The target is the YCII-related domain-containing protein.

Target sequence: MASGAVTVPPGKYEFLVVVHDKPGMLEKRLEVRGQHFDNMKPNVESGNWKMGGAILNSVPKDDSPSSLDFAGSTLVCIADSVEQVRENLSKDIYATSGVWDMDKVQIYPFKAAFRFN

Starting minibinder sequence: SKLSKEEKEALISLIEEKTKGMKAKKFVVEELVNITQAALAKLGKGDKFTEEFLAGAVLMAMNHFKDEKNIAMNKIVDYWAETIYNYN

Computed backbone of the complex, before any changes:
Amino acid sequence: MASGAVTVPPGKYEFLVVVHDKPGMLEKRLEVRGQHFDNMKPNVESGNWKMGGAILNSVPKDDSPSSLDFAGSTLVCIADSVEQVRENLSKDIYATSGVWDMDKVQIYPFKAAFRFN
Amino acid sequence: SKLSKEEKEALISLIEEKTKGMKAKKFVVEELVNITQAALAKLGKGDKFTEEFLAGAVLMAMNHFKDEKNIAMNKIVDYWAETIYNYN
């Protein structure tokens, strides 16, 4: 279902995150992906992470899972600061195993106008 | 939907069989994803959904019920199966 009105708790901000994988990390990404799902649990359960997904190198040719050419991760999250977002990401297995290129992570303060599904 | 209504009901039954006795608040996400993927494969739909999507469906269902003290796992399963059913 599409979410309703876009709200952010007082004193918190939204952030748009883009983090690419380091070169050659696809095999490692898939190896630790299950641990990443578990790492996401507290943030998704709390509602601090409002959107998440994989970044792809190209538009998929069809809707089969095998057409997804993974290049990284993205998310929209609620936090106090860019520094808090970076710290939270740094604890994920993708960061600690070297899948994500954390030196080049892009974190933008963000104001969502709408979300549909 | 990539599933019929009958396939959604079958998916729910298959997942519930494998999650019987699990506590809703003490799950391992990877385990639930693997159970869900295996159930989809039995329905001939194993190649229609990514593990990323399945993890998302599971976690969104857990978030939906985050304030429910004693939510039964089968209610959460119903929710994430519905997410899968509505996916195009």
């Amino acid at each position: 279902m599409a979410s309703g009105a876009v709200t952010v708790p007082p004193g918190k901000y939204e952030f748009l995150v883009v983090v690419h994988d380091k070169p050659g990390m696809l095999e490692k990404r898939l190896e630790v992906r299950g641990q990443h799902f578990d790492n996401m649990k507290p943030n998704v359960e709390s509602g601090n992470w409002k959107m998440g997904g994989a970044i792809l190198n190209s538009v998929p040719k069809d809707d089969s899972p095998s057409s997804l050419d993974f290049a990284g991760s993205t998310l929209v999250c609620i936090a106090d600061s860019v520094e808090q977002v970076r710290e939270n990401l740094s604890k994920d297995i993708y960061a600690t195993s070297g899948v994500w290129d954390m030196d080049k992570v892009q974190i933008y303060p963000f104001k969502a106008a709408f979300r549909f599904n | 939907s990539k599933l019929s209504k009958e396939e959604k009901e079958a998916l729910i039954s298959l997942i519930e069989e494998k999650t019987k006795g699990m506590k809703a608040k003490k799950f391992v996400v990877e385990e639930l994803v693997n159970i869900t993927q295996a159930a989809l494969a039995k329905l001939g739909k194993g190649d229609k959904f990514t593990e990323e999507f399945l993890a998302g469906a599971v976690l969104m269902a857990m978030n939906h019920f985050k304030d429910e003290k004693n939510i039964a796992m089968n209610k959460i399963v119903d929710y994430w199966a519905e997410t899968i059913y509505n996916y195009n």

All structures and effects on binding described here are computed rather than measured.

The first design makes the substitution L59V in the binder's third helix, where Leu59 rests against the target's Met40, Lys41 and Val44. For the binder in complex with the target, L59V is predicted to be a strongly affinity-reducing change. The variant cannot be placed reliably on the target, so its contacts are unknown. Valine is shorter than leucine and less suited to a helix, and it may fail to reach this patch. The starting sequence remains the working design, the one on which the next substitution is made.

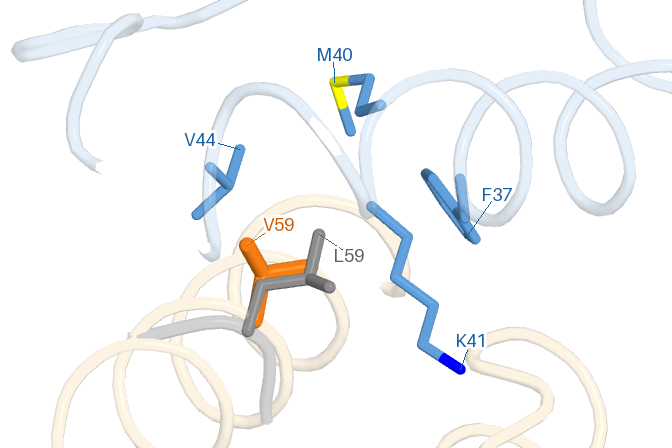
L59V overlaid on the earlier pose beside target Phe37, Met40, Lys41 and Val44, with the old side chain gray, the new one orange and target residues blue. Dashes in these pictures mark polar contacts in a single prediction; some don't hold up in repeat predictions, and the text doesn't count them.

V29K alters the second helix. The binder's Val29 lies against target Phe37, Asp38 and Lys41, and its backbone hydrogen-bonds to Asp38. In silico, affinity falls far below that of the working design, and Val29 stays. No dependable arrangement of the complex emerges. A long, charged lysine is probably a poor replacement for a compact nonpolar group beside an aromatic ring, and the target's Lys41 may also repel it.

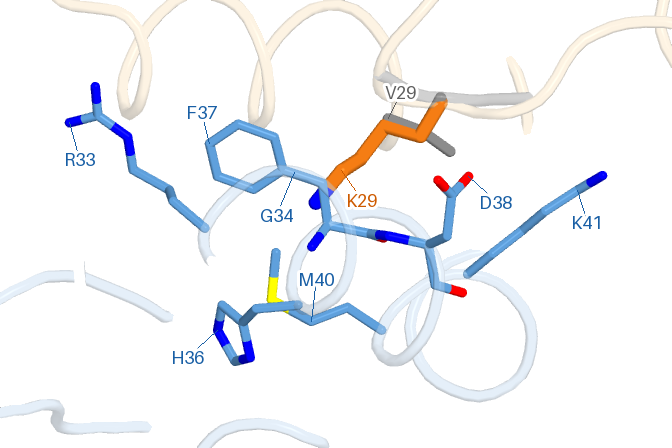
V29K overlaid on the earlier pose, among target residues including Phe37, Asp38 and Lys41.

Next door, E30S replaces a binder glutamate that touches target Gly34 and holds its negative charge close to that of target Asp38. The predicted effect is stronger binding, and E30S enters the working design. Ser30 keeps the Gly34 contact and hydrogen-bonds to Asp38 through both backbone and side chain, so the gain plausibly comes from exchanging repulsion for attraction. Elsewhere, binder Lys2 gains a hydrogen bond to the backbone of target Asp63. Binder Val29 stops packing against Asp38, and binder Asn63 loses its hydrogen bonds to the backbone of target Val44 and Glu45.

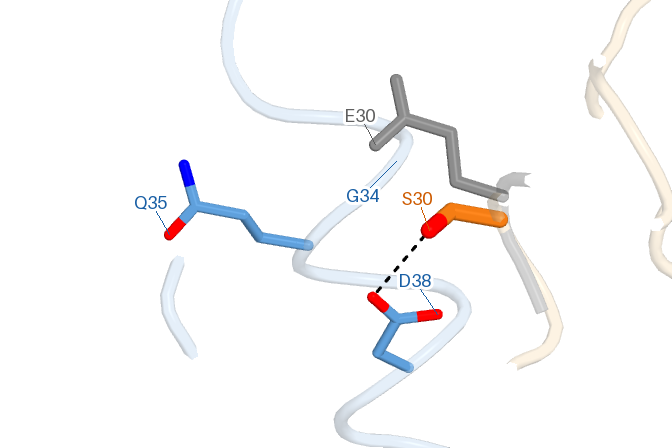
E30S with target Gly34, Gln35 and Asp38.

T50M changes the binder loop just before the third helix, where Thr50 sits against target Pro65. Its predicted effect on binding is severely detrimental, and it is set aside. The modelled binder has no well-defined position on the target. One reading is that the loop approaches the proline too closely to leave room for methionine's long side chain.

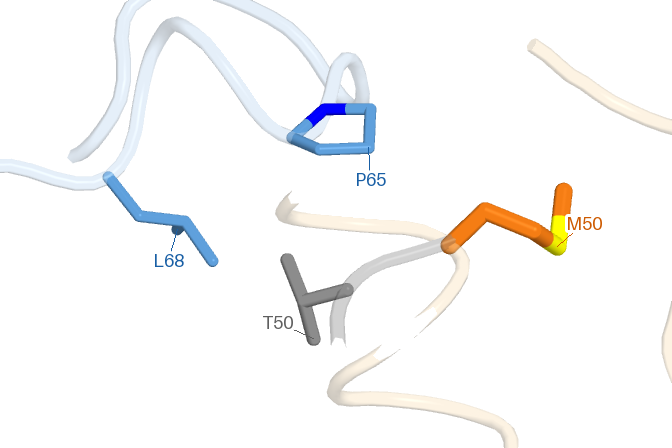
T50M overlaid on the earlier pose, near target Pro65 and Leu68.

E52R reverses a charge in the third helix. The binder's Glu52 contacts target Arg33, Phe37 and Phe70 and forms a salt bridge, a pairing of opposite charges, with Arg33. This substitution is computed to reduce affinity greatly, so the glutamate is retained. There is no trustworthy structure to inspect, but an arginine would be expected to remove the salt bridge and set one positive charge against another.

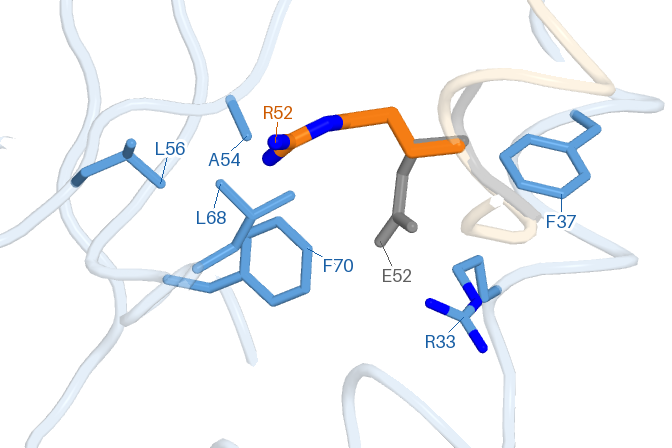
E52R overlaid on the earlier pose, among target residues including Arg33, Phe37 and Phe70.

L59M returns to the binder's Leu59, which in the working design touches target Met40 and Val44. Computed affinity is on par with that of the working design, which keeps its leucine. Methionine meets the same target residues. Taken with L59V, this suggests that the position needs a nonpolar side chain with enough reach, while its exact shape matters less.

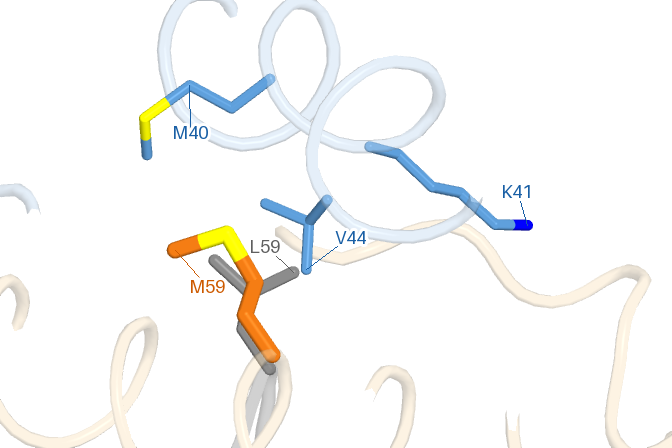
L59M with target Met40, Lys41 and Val44.

T50S removes a methyl group from the binder's Thr50, the loop residue against target Pro65. Binding is predicted to become much stronger, and T50S joins E30S in the working design. Ser50 still touches Pro65, while binder Lys2 now forms a salt bridge with target Asp63. The smaller side chain may let the binder settle more comfortably against this part of the target, helping a residue far away in sequence to reach its partner.

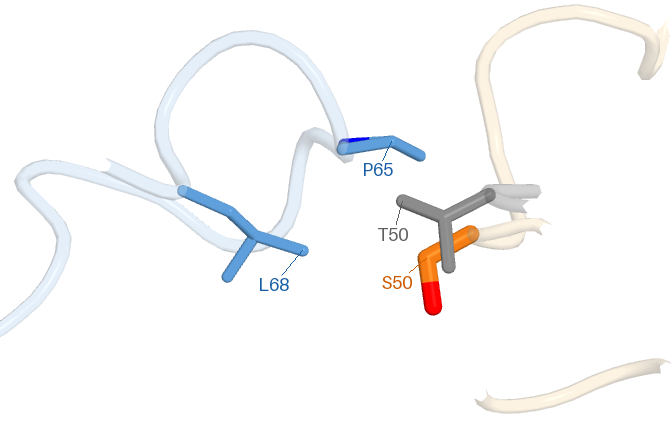
T50S with target Pro65 and Leu68.

A55Y puts an aromatic ring in the third helix, where the binder's Ala55 lies against target Phe37. The modelled effect on binding is highly unfavorable, and the substitution is dropped. Tyr55 reaches target Gly34 as well as Phe37, but binder Val29 and Val33 both lose Phe37, and binder Leu59 loses target Met40. The ring seems to act as a wedge, making its own contacts at the expense of the surrounding nonpolar cluster.

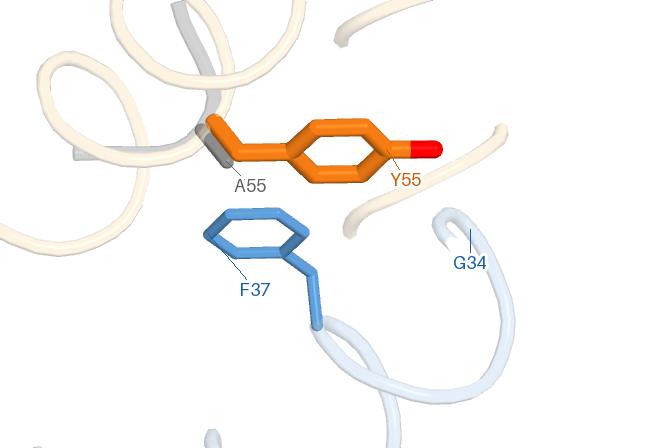
A55Y with target Gly34 and Phe37.

Farther along that helix, N63V replaces the binder's Asn63, which at this stage only grazes target Val44. In the modelled complex, this is an affinity-neutral change, and it is not carried forward. Valine makes fuller contact with Val44, while binder Leu59 loses its contact with target Met40. The local gain and the nearby loss may roughly cancel.

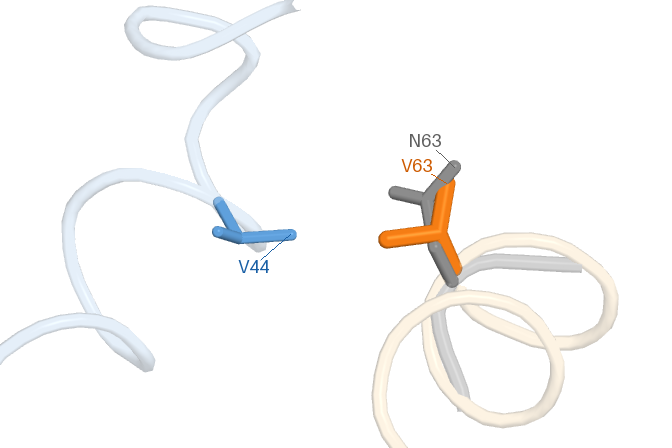
N63V with target Val44.

V28K changes the loop leading into the binder's second helix, where Val28 makes only glancing contact with target Asp38. In silico, affinity improves over the working design, which now carries V28K alongside E30S and T50S. Lys28 lies against Asp38, and a positive charge near that acid probably helps, although no salt bridge is seen. Other contacts shift too. Binder Asn63 settles against target Val44, and binder Lys66 touches target Glu45 and hydrogen-bonds to its backbone. Meanwhile, binder Phe27 loses its packing and hydrogen bond with target Lys41, and binder Leu59 leaves Val44. The benefit may reflect this whole rearrangement.

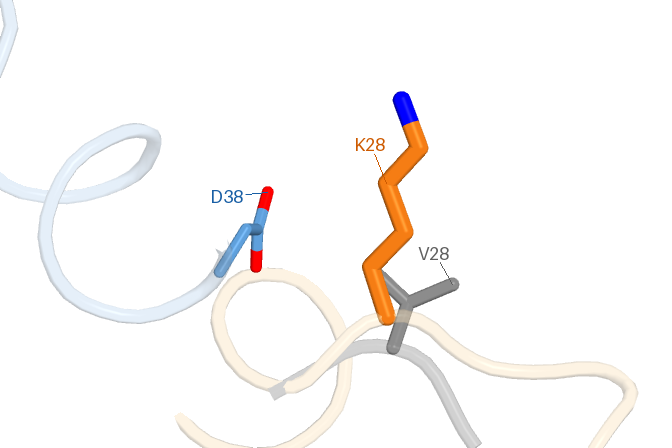
V28K with target Asp38.

A55G removes the methyl group with which the binder's Ala55 meets target Phe37. The expected result is weaker binding, so alanine stays. Glycine scarcely reaches the ring, and binder Val33 loses its contact with Phe37 as well. The missing methyl probably leaves a gap, and glycine's flexibility may also make the helix less stable.

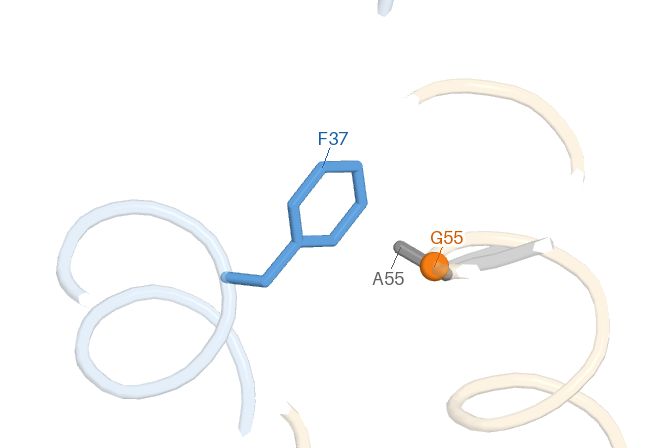
A55G with target Phe37.

K2R exchanges one positive residue for another near the binder's amino terminus, where Lys2 forms the salt bridge with target Asp63. The predicted effect on binding is neutral, and lysine is kept. Arginine preserves the bridge, packs against Asp63 and hydrogen-bonds to its backbone. The added contacts bring no evident benefit, perhaps because the charge pairing that both residues supply is what matters.

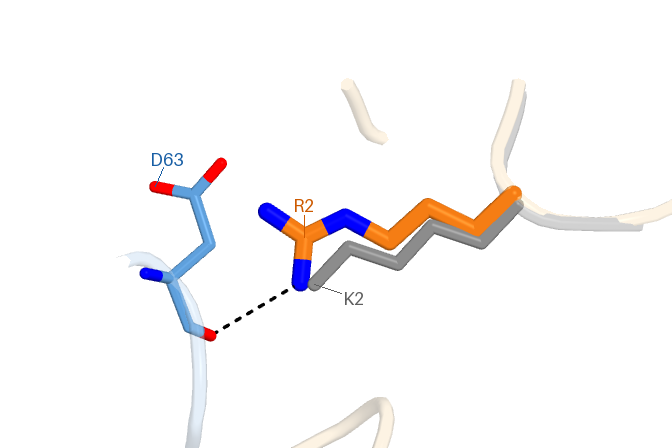
K2R with target Asp63.

S50F places a phenyl ring at the binder's Ser50, beside target Pro65. It is predicted to lower affinity sharply and is not adopted. Phe50 touches target Leu68 as well as Pro65, but the salt bridge between binder Lys2 and target Asp63 disappears. That bridge appears when position 50 shrinks to serine, so its loss here supports the idea that bulk in this loop holds the binder away from the target.

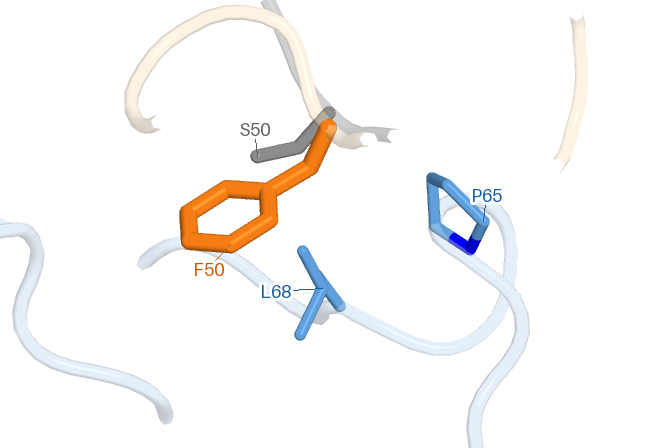
S50F with target Pro65 and Leu68.

N63A trims the binder's Asn63, which now rests against target Val44. Computed affinity is about level with that of the working design, which is left unchanged. Alanine still touches Val44, and binder Leu59 regains its own contact with that residue. Since asparagine, valine and alanine fare similarly, the amide group appears to contribute little in these designs.

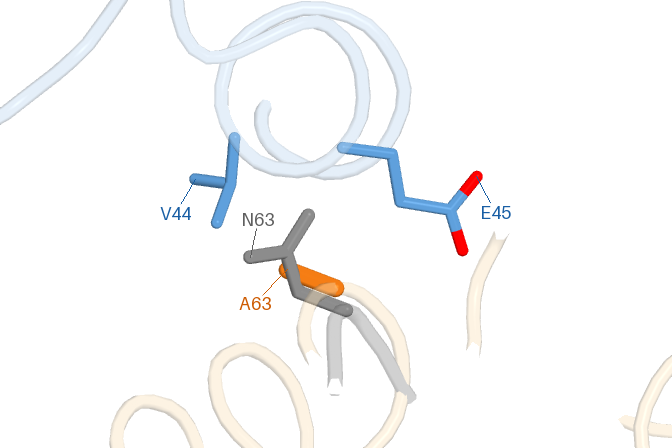
N63A with target Val44 and Glu45.

E52Y substitutes an uncharged aromatic residue for the binder's Glu52, which currently touches target Arg33 and Phe70 and forms a salt bridge with Arg33. Binding is expected to get much weaker, and Glu52 stays. Tyrosine contacts the target's Arg33, Phe37, Gly53 and Ala54, but gives up both the bridge and Phe70. Together with E52R, this points to a need for negative charge here, though the greater size of both replacements could also play a part.

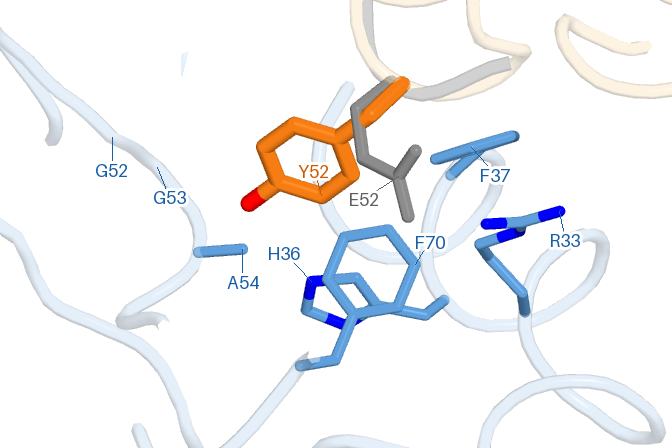
E52Y among target residues including Arg33, Phe37, Gly53, Ala54 and Phe70.

E51R reverses the charge of the neighboring binder residue, Glu51, which lies against target Arg33 and Phe37 and has its own salt bridge to Arg33. The computed effect on binding is strongly detrimental, and the substitution is discarded. The variant's placement on the target is too uncertain to assign contacts. The lost bridge, repulsion from Arg33 and arginine's extra length are all possible causes, and this design alone cannot separate them.

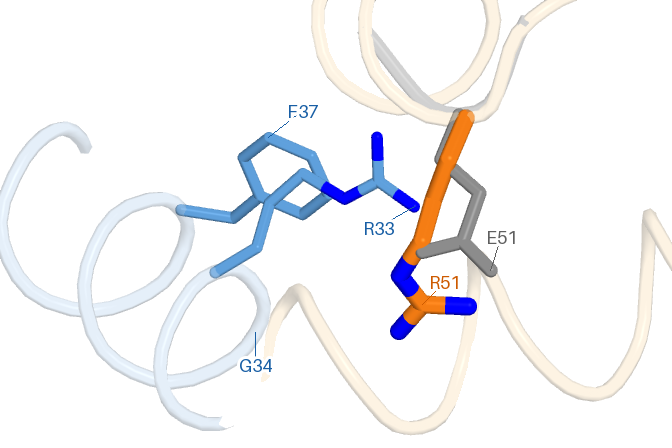
E51R overlaid on the earlier pose, near target Arg33, Gly34 and Phe37.

A55V gives the binder's Ala55, against target Phe37, a branched side chain. For the complex, the prediction is an affinity-neutral change, so the working design keeps alanine. Valine holds on to Phe37 and also reaches target Met40. Seen beside glycine and tyrosine, it suggests a window of acceptable sizes: enough side chain to meet the ring, but not so much that neighboring binder residues are displaced.

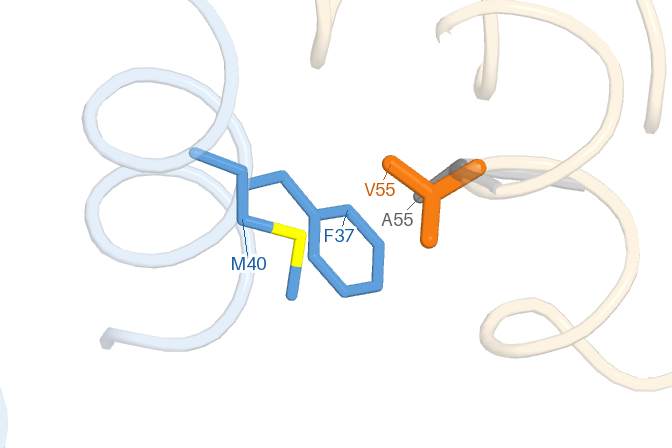
A55V with target Phe37 and Met40.

E51Q converts the binder's Glu51, which touches target Phe37 and pairs with target Arg33, into an uncharged amide of similar shape. In silico, affinity roughly matches that of the working design, and glutamate remains. Gln51 packs against both Arg33 and Phe37 without the salt bridge. This bridge therefore seems dispensable, and the large predicted loss with E51R more likely comes from introducing positive charge or bulk.

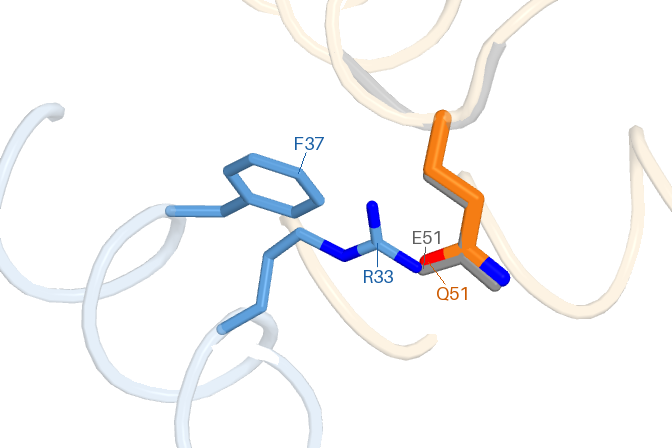
E51Q with target Arg33 and Phe37.

S50I puts a branched nonpolar residue in place of the binder's Ser50, next to target Pro65. The predicted effect is far weaker binding, and serine is retained. No reliable bound structure is obtained. Isoleucine, like methionine and phenylalanine, is probably too large for this spot, and all three also lack the hydroxyl group that serine and threonine share.

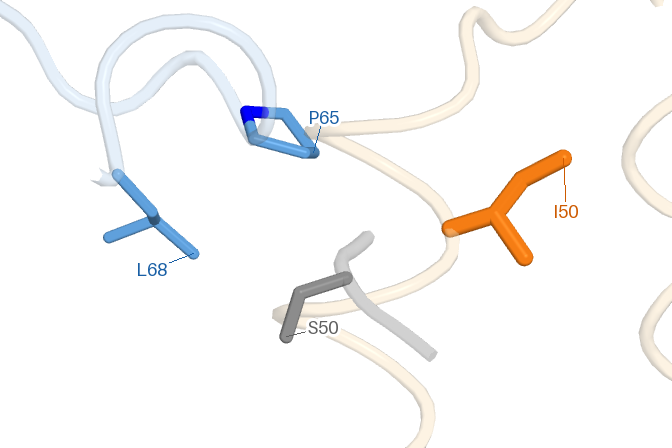
S50I overlaid on the earlier pose, near target Pro65 and Leu68.

The best design of the series combines V28K, E30S and T50S. It is predicted to bind far more strongly than the starting sequence, and its interface is modelled with confidence.

Final sequence: SKLSKEEKEALISLIEEKTKGMKAKKFKVSELVNITQAALAKLGKGDKFSEEFLAGAVLMAMNHFKDEKNIAMNKIVDYWAETIYNYN

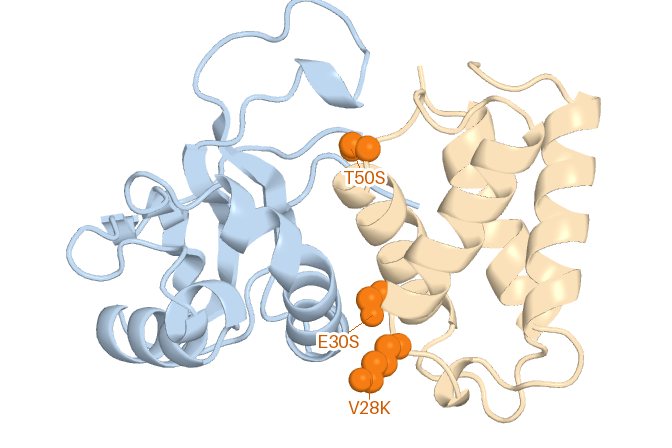
The whole final complex, with the target pale blue, the binder pale orange and the side chains from V28K, E30S and T50S as orange spheres.

The predictions favor a binder that lays a closely fitted nonpolar surface along the target's helical stretch around Phe37, Met40 and Lys41. Binder Val29, Val33 and Ala55 gather around Phe37, while Leu59 and Met62 continue the surface toward Lys41. Position 29 does much better with valine than with lysine, position 55 suits alanine or valine, and position 59 appears to need the reach of leucine or methionine.

Around this core, the predictions favor polar residues that complement the target's charges. Target Arg33 is best met by glutamate at binder position 52, with either glutamate or glutamine at 51. Target Asp38 suits a hydrogen-bonding serine at binder position 30 and a lysine at 28, and target Asp63 pairs about equally well with lysine or arginine at binder position 2. Against target Pro65, binder position 50 does best with a small serine, whereas binder position 63 accepts asparagine, valine or alanine.

The changes to avoid in the binder, on these predictions, are positive charge at 29, 51 or 52, an acid at 30, large side chains at 50, tyrosine at 52 or 55, and shortening to glycine at 55 or valine at 59. A side chain that touches more of the target is no help to predicted binding when it costs the packing or charge pairing around it.